Improving a nanobody against an Acinetobacter DUF2282 domain-containing protein

Target, the DUF2282 domain-containing protein: MKRLFALGFLCVLPILTFAGNKEVKPKLDLNQCKEILGAAIFNGVLEEVCGFNGGVKESLKEIYEKGQCRYTVPQSTVDTLAKDVLEDSRMRYKAFGEKAFCDANLKGYTDLMD

Starting nanobody, numbered sequentially along the chain: EVQLVESGGGLVQPGGSLRLSCAASGRTSSINIVGWFRQAPGKGRELVASISWSSGRTYYPDSVEGRFTISRDNAKRMVYLQMNSLRAEDTAVYYCAADIGRDFSEDWDYWGQGTQVTVSS

Structure prediction before any mutation:
Amino acid sequence: MKRLFALGFLCVLPILTFAGNKEVKPKLDLNQCKEILGAAIFNGVLEEVCGFNGGVKESLKEIYEKGQCRYTVPQSTVDTLAKDVLEDSRMRYKAFGEKAFCDANLKGYTDLMD
Amino acid sequence: EVQLVESGGGLVQPGGSLRLSCAASGRTSSINIVGWFRQAPGKGRELVASISWSSGRTYYPDSVEGRFTISRDNAKRMVYLQMNSLRAEDTAVYYCAADIGRDFSEDWDYWGQGTQVTVSS
């Protein structure tokens, strides 16, 4: 299931990993920041609930910080997005059970590892 | 501490519609998610719709193919299931369930006693 979180990351990740060492990264806009934040929260759920260990949450948090998203995204938006992502995740988990929930999200998680 | 009572079940012809109601009482402020389940004879219970009490976010499994709509009326402490284009395979006992947890668990905390829906020509 790649509804809210997968589409924007492929475009951002190649640009941001370009130099290999520290580089000047462009400031991300509000929509990009929200996509990264939502993905970081959701993939954090996958790491905690499914035991996925590819470091995806931390990589997305790094992109969020280097994109200066903490200066772009209001705190109220952060709170609302976090509640929405966690609620959606719980509703899906309760609908499918852990195995099906984790199986359905494995590909999207591994696609974000590189 | 939460009681759920379903109503609105009955006999309906294929292609017909039916609206089920779930009345919640007791400590309803603790409810996070309400779900409708059904159980046909000899089968397990399956979720057919769920709704967040606070946000109104909904979820539907593919098995209902867009024919069911869940809604809530917080002032009346009611949750509804509108079922359209009913088929014989929708025949089941329908249950309302409530989840009060905020963690990841497959369990639901409170259940109603169920209401029978029979789709027959």
């Amino acid at each position: 299931m790649k509804r809210l979180f997968a589409l924007g990351f492929l475009c951002v990740l190649p640009i941001l990993t370009f130099a290999g060492n520290k580089e000047v990264k462009p400031k991300l806009d509000l929509n990009q920041c929200k996509e990264i934040l939502g993905a970081a929260i959701f993939n954090g759920v996958l790491e905690e609930v499914c035991g996925f260990n590819g470091g995806v949450k931390e990589s997305l948090k790094e992109i969020y910080e280097k994109g200066q998203c903490r200066y772009t995204v209001p705190q109220s938006t952060v709170d609302t997005l976090a509640k929405d992502v966690l609620e959606d995740s719980r509703m899906r988990y309760k609908a499918f059970g852990e195995k099906a929930f984790c199986d359905a999200n494995l590909k999207g998680y591994t696609d974000l590892m590189d | 501490e939460v009681q759920l009572v379903e109503s609105g079940g009955g006999l309906v012809q294929p292609g017909g519609s039916l609206r089920l109601s779930c009345a919640a009482s007791g400590r309803t402020s603790s409810i996070n998610i309400v779900g409708w389940f059904r159980q046909a004879p000899g089968k397990g219970r399956e979720l057919v719709a769920s709704i967040s009490w606070s946000s109104g976010r909904t979820y539907y499994p593919d098995s209902v193919e867009g024919r069911f709509t869940i809604s809530r009326d917080n002032a009346k402490r009611m949750v509804y299931l509108q079922m359209n284009s009913l088929r014989a395979e929708d025949t089941a006992v329908y249950y309302c369930a409530a989840d009060i947890g905020r963690d990841f668990s497959e369990d639901w905390d409170y259940w109603g006693q169920g209401t029978q829906v029979t789709v027959s020509s």

All structures and effects on binding described here are predictions from computer-built interfaces, not measurements.

1. The first mutant carries Asn32→Leu in CDR1 and Phe104→Asn in CDR3, a pair predicted to be harmless but no improvement. The nanobody's Phe104 lies against a largely nonpolar patch formed by target Val45, Val49, Ser89, Arg90 and Tyr93. Asn104 gives up that packing and instead hydrogen-bonds to Arg90 and, through the backbone, to Tyr93, which may compensate. Position 32 only grazes Arg90 with either side chain. The starting sequence remains the working design.

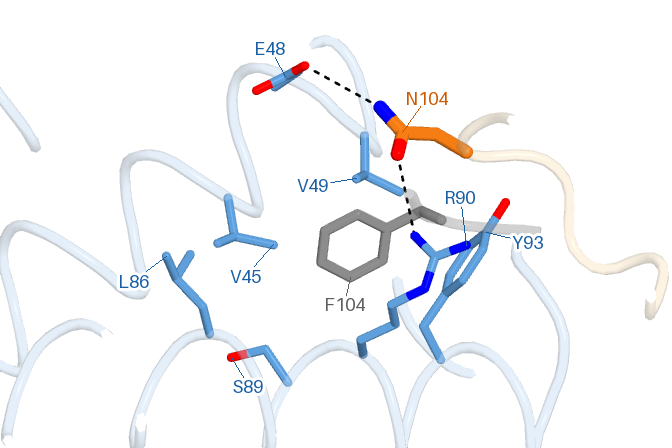
Phe104→Asn near target Val45, Val49, Arg90 and Tyr93, with the old side chain gray, the new one orange and target residues blue. In every panel, a dashed line is a polar contact in that particular model; only those that persist from model to model count as bonds in the text.

2. Ser50→Met in CDR2 with Glu106→Gln in CDR3 gives a better predicted binder. Ser50 scarcely reaches target Met91, whereas the longer, nonpolar methionine packs against Met91, Lys94 and Ala95. Glu106 rests on target Tyr93 and Gly97 and hydrogen-bonds to the Glu98 backbone; glutamine shifts to lie against Lys94 and Gly97, bonding to the Lys94 backbone. Together these gains seem to outweigh the loss of CDR3's salt bridge and two backbone hydrogen bonds to Arg90. Both replacements enter the working design.

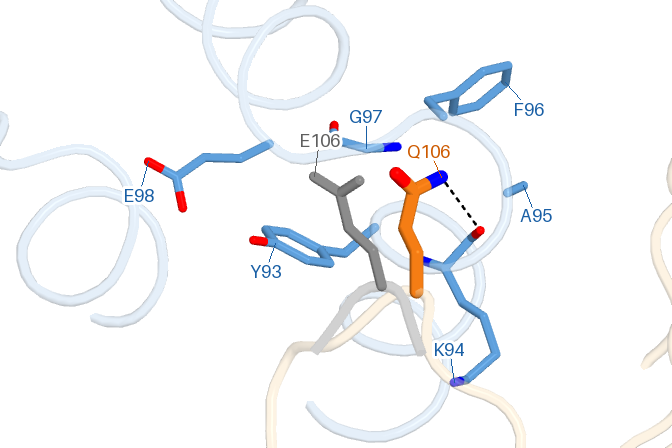
Glu106→Gln beside target Tyr93, Lys94, Gly97 and Glu98.

3. Combining Phe104→Tyr and Ser105→Trp is predicted to be very harmful. Trp105 takes over the target's Val45 and Val49 patch, leaving Tyr104 in contact with Arg90 alone. The backbone hydrogen bond from position 105 to target Lys94 gives way to one with Tyr93, and the nanobody's Ile33 and Met50 also come off Lys94. Filling the patch from a different loop position apparently disturbs the surrounding fit. The working design stays as it is.

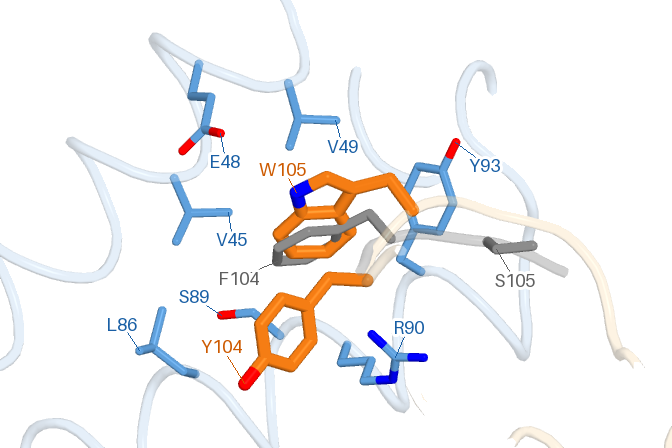
Phe104→Tyr and Ser105→Trp by target Val45, Val49, Arg90 and Tyr93.

4. Asn32→Asp and Ser52→Thr together are predicted to be helpful. Asn32 has no stable contact in the working design, while aspartate forms a salt bridge with target Arg90, despite sitting near the like-charged Glu87. In CDR2, threonine's extra methyl group accompanies a switch from hydrogen bonding with Glu87 to packing on Glu87 and Met91. The nanobody's Ser54 also gains a hydrogen bond to target Lys83. Either replacement could be responsible, and both are carried forward.

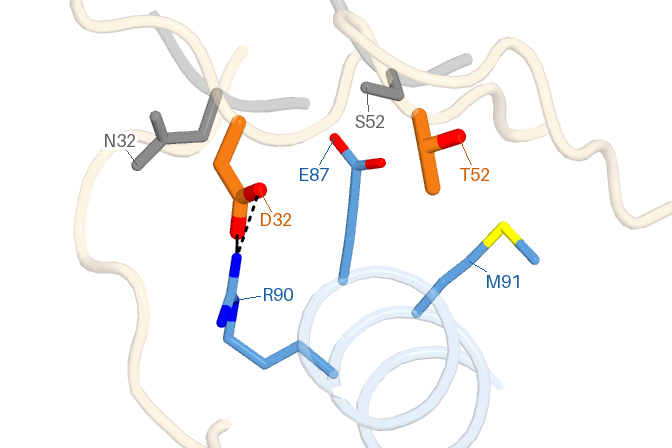
Ser52→Thr and Asn32→Asp with target Glu87, Arg90 and Met91.

5. With Phe104→Trp and Gln106→Gly, the mutant is a much poorer predicted binder. Tryptophan covers the same target residues as phenylalanine, though its larger ring may fit less comfortably. The clearer loss is at 106, where glycine has no side chain to bond to the target's Lys94 backbone and may also loosen the loop. The nanobody's Ser54 and Ser55 lose their hydrogen bonds too. Neither replacement is kept.

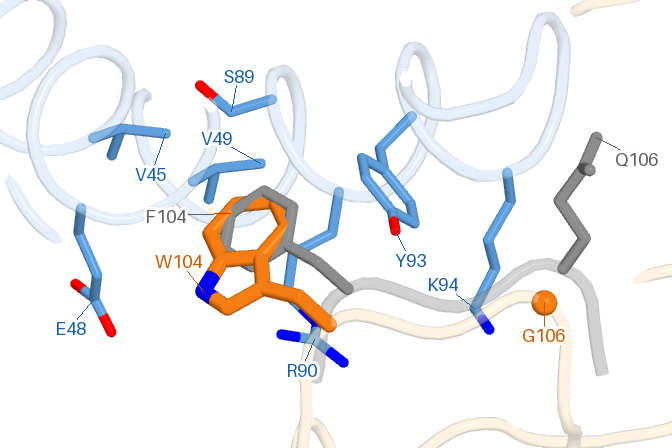
Phe104→Trp and Gln106→Gly near target Val45, Val49, Tyr93 and Lys94.

6. Next come Asp32→Pro and Arg57→Lys, which are predicted to be harmful. Proline touches target Glu87 but cannot preserve the salt bridge to Arg90. In CDR2, lysine keeps the positive charge yet only packs against target Asp88, where arginine's broader charged group forms a salt bridge. Losing both pairings plausibly costs more than is recovered by a new one between the nanobody's Asp99 and Arg90. The working design is unchanged.

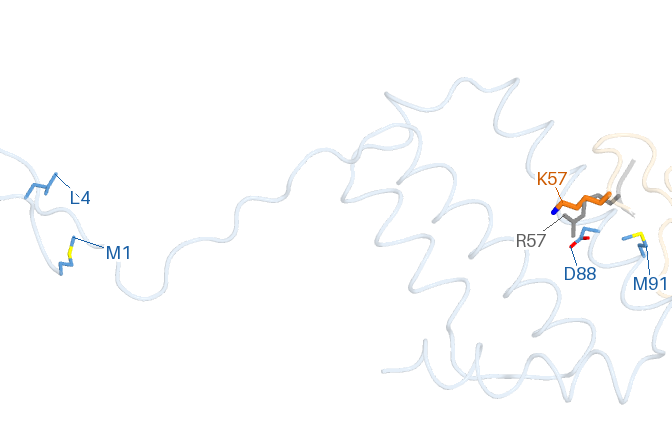
Arg57→Lys beside target Asp88 and Met91.

7. The CDR3 pair Asp103→Asn and Ser105→Asn is predicted to be harmless, leaving binding about level. Position 103 only brushes target Arg90, so its charge probably matters little. Asn105 retains the backbone hydrogen bond to target Lys94 and adds one from its side chain. Such a bond may simply replace one with water, for little net gain. The mutant is not adopted.

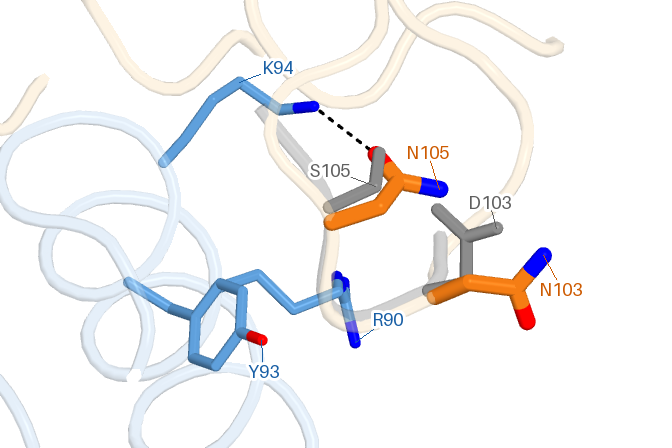
Ser105→Asn and Asp103→Asn near target Arg90, Tyr93 and Lys94.

8. Placing two aromatic rings in CDR3, Arg102→Tyr and Gln106→Tyr, yields a poorer predicted binder. Tyr102 still packs on target Arg90 and removes a close approach of positive charges, which looks benign. Tyr106, however, leaves Lys94 for Tyr93, Gly97 and the Glu98 backbone, the same contacts the original glutamate made. That makes position 106 the likelier cause, and the mutant is set aside.

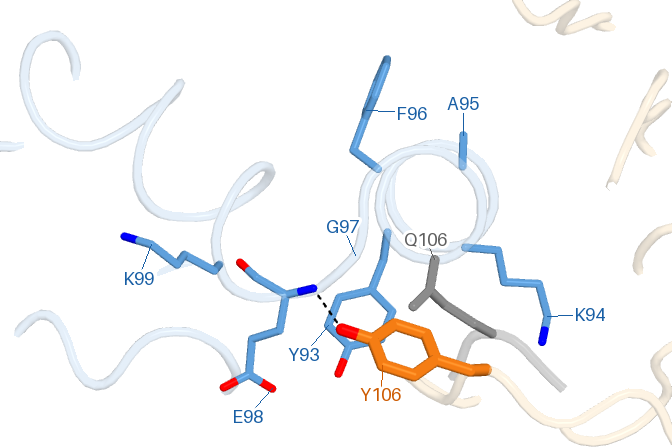
Gln106→Tyr alongside target Tyr93, Lys94, Gly97 and Glu98.

9. Ser105→Gln with Asp107→Tyr is predicted to be strongly harmful. Both positions keep their backbone hydrogen bonds to target Lys94, so their own contacts do not explain the drop. Nearby, the nanobody's Arg102 leaves target Arg90, and Gln106 packs on Tyr93 instead of Lys94. Larger side chains, or the loss of a negative charge near the lysine, may unsettle the loop. Neither replacement is retained.

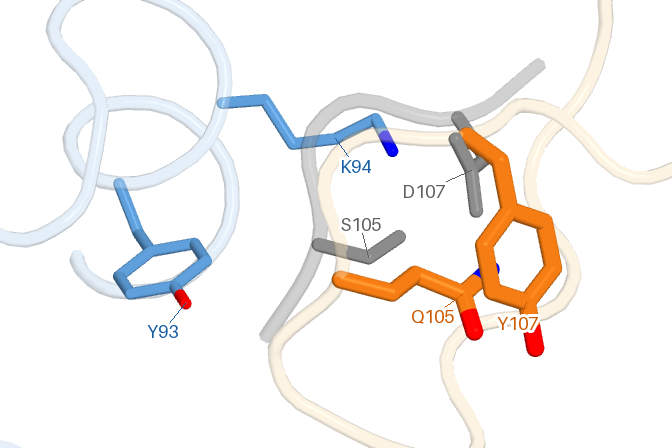
Ser105→Gln and Asp107→Tyr next to target Tyr93 and Lys94.

10. Trimming two side chains, Arg57→Gly and Gln106→Ala, makes a poorer predicted binder. Glycine forfeits the salt bridge with target Asp88 and only skims Met91. Alanine is too short to reproduce glutamine's hydrogen bond and packing at target Lys94. Both long polar side chains appear useful, although their shares cannot be separated, and the working design keeps them.

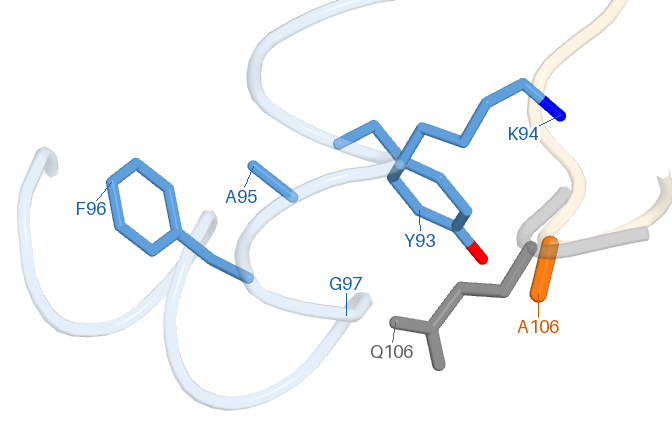
Gln106→Ala near target Lys94 and Gly97.

11. For Asp99→Ile plus Arg102→Gln, the predicted effect is very harmful. Isoleucine still touches target Lys94 but cannot form aspartate's salt bridge, and the nanobody's Ile33 and Gln106 lose their hold on that lysine too. Gln102 continues to pack on target Arg90. The pattern suggests that Asp99, at the base of CDR3, holds Lys94 in place for its other partners. The mutant is dropped.

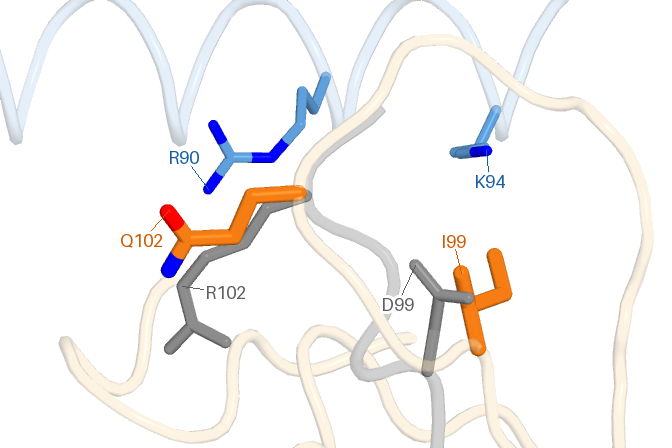
Asp99→Ile and Arg102→Gln with target Arg90 and Lys94.

12. A mutant bearing Phe104→Met and Ser105→Trp is a far poorer predicted binder. As in mutant 3, Trp105 occupies the target's Val45 and Val49 patch, position 104 is left with Arg90, and the backbone bond from 105 to Lys94 disappears. The nanobody's Ile33 loses both Met91 and Lys94. The same rearrangement with two different residues at 104 points toward Trp105, though it is never tested alone. The working design stands.

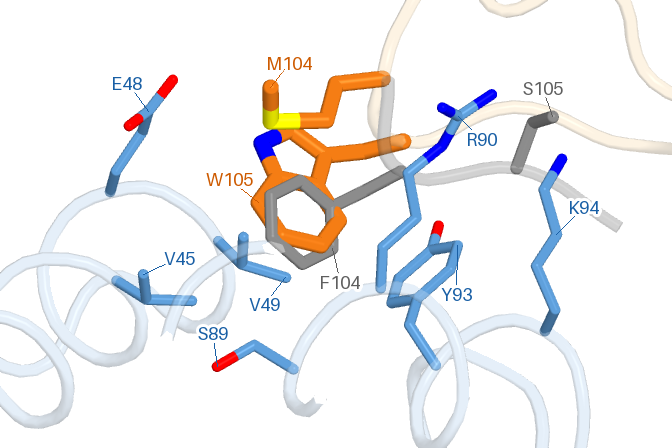
Ser105→Trp and Phe104→Met by target Val45, Val49, Arg90 and Tyr93.

13. Arg102→Ser and Ser105→Pro are together predicted to be highly harmful. The short Ser102 makes no lasting contact, giving up the packing on target Arg90. Pro105 keeps the backbone bond to target Lys94, but its ring restricts the loop's shape, which may be why neighboring Gln106 slips from Lys94 onto Tyr93. Ile33 also loses Lys94. Both replacements are discarded.

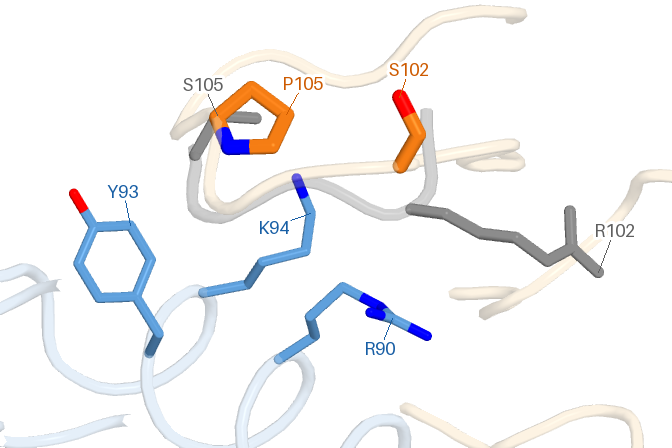
Ser105→Pro and Arg102→Ser near target Arg90, Tyr93 and Lys94.

14. Four replacements, Ile33→Asn, Ser55→Met, Tyr59→Leu and Asp103→Trp, produce a poorer predicted binder. Leu59 matches tyrosine's packing on target Met91, Ala95 and Phe96. Met55 lies against Asp84 and Glu87, bonding to the latter through the backbone, and Trp103 reaches target Glu48. Polar Asn33, however, keeps only Lys94 of isoleucine's three partners, losing Arg90 and Met91, and the nanobody's Arg102 also leaves Arg90. This lost packing is a plausible cause, and none of the four is kept.

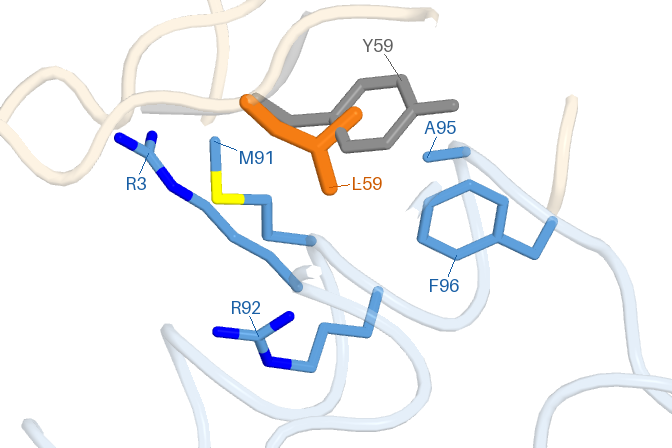
Tyr59→Leu against target Met91, Ala95 and Phe96.

15. The combination of Thr52→Ser, Ser55→Arg, Gln106→Leu and Trp108→Tyr is predicted to be severely harmful. The CDR2 contacts look reasonable: Ser52 keeps its packing and hydrogen-bonds to target Glu87, and Arg55 forms a salt bridge with target Asp84. In CDR3, Leu106 packs on Tyr93 and Lys94 but cannot bond to the Lys94 backbone, while Tyr108 offers that lysine a smaller ring than tryptophan does. A weaker hold on Lys94 may explain the result. The working design is again unchanged.

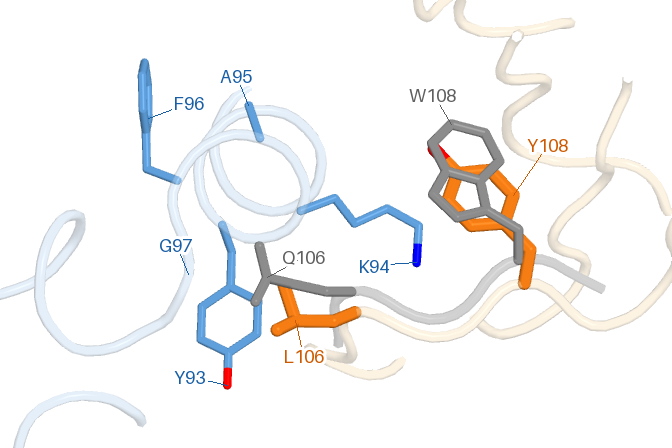
Gln106→Leu and Trp108→Tyr around target Tyr93, Lys94 and Gly97.

16. Asp103→Glu with Ser105→Asp is predicted to be harmless, with no clear gain. Even with its longer side chain, position 103 hardly meets target Arg90. Asp105 keeps the backbone bond to target Lys94 and adds a salt bridge, but that lysine already pairs with the nanobody's Asp99, so a second acid may add little. The pair is not carried forward.

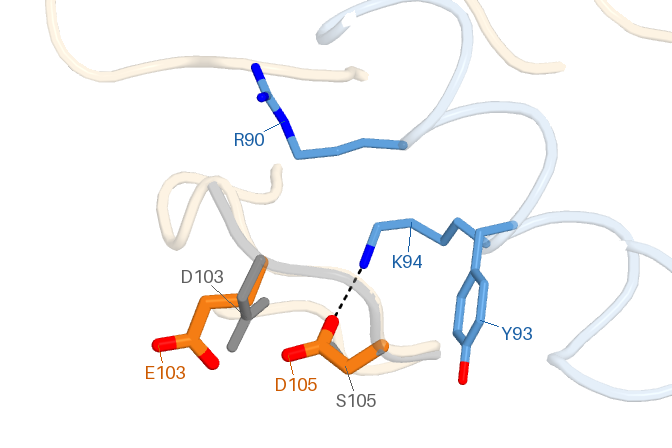
Ser105→Asp and Asp103→Glu near target Arg90, Tyr93 and Lys94.

17. Ile33→Met, Ile100→Thr, Gly101→Ser and Arg102→Trp make a better predicted binder. Flexible, nonpolar Met33 keeps isoleucine's contacts with target Arg90, Met91 and Lys94. Trp102 lays a broad, uncharged ring against Arg90, removing the repulsion between two arginines. Positions 100 and 101 have no stable target contact before or after, so any effect is probably indirect. The nanobody's Arg57 gains a salt bridge to Glu87 and packs on Met91, which Tyr59 no longer touches. No single replacement can take the credit, and all four join the working design.

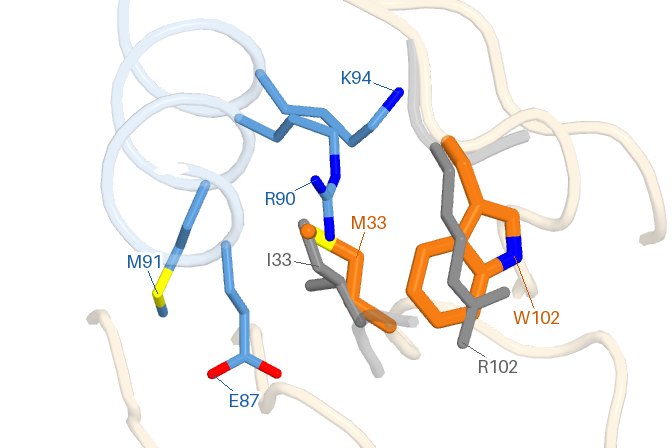
Ile33→Met and Arg102→Trp with target Glu87, Arg90, Met91 and Lys94.

The best design overall combines the replacements from mutants 2, 4 and 17. It is a far better predicted binder than the start, and its interface is modelled with confidence.

Final nanobody: EVQLVESGGGLVQPGGSLRLSCAASGRTSSIDMVGWFRQAPGKGRELVAMITWSSGRTYYPDSVEGRFTISRDNAKRMVYLQMNSLRAEDTAVYYCAADTSWDFSQDWDYWGQGTQVTVSS

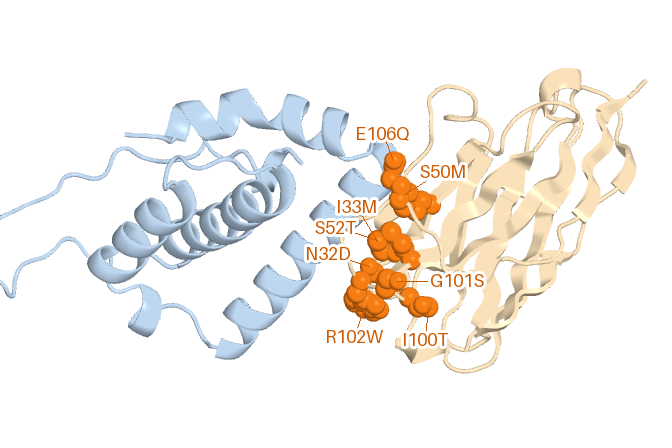
The final complex, with the target pale blue, the nanobody pale orange and side chains that differ from the start as orange spheres.

The predictions favor a binder that surrounds the helical stretch from target Glu87 to Ala95, especially Lys94. That lysine is served by an acid at nanobody position 99, glutamine at 106, tryptophan at 108 and backbone bonds from 105 and 107. Target Met91 and its neighbors suit nonpolar packing from methionines at 33 and 50, with threonine at 52 and Tyr59 nearby. Target Arg90 takes an acid at 32 and a tryptophan at 102, while Glu87 and Asp88 pair with arginine at 57. Phenylalanine at 104 covers the Val45 and Val49 patch, although a mutant with asparagine there holds level.

The predictions disfavor combinations that strip side chains or salt bridges from these sites, replace Gln106 or Asp107, or put tryptophan, glutamine or proline at 105. Small polar residues suffice at 105, and modest changes at 103 matter little. Because every mutant changes several residues, these preferences remain inferences, but the recurring theme is to preserve the contacts around Lys94 while adding packing and complementary charge beside it.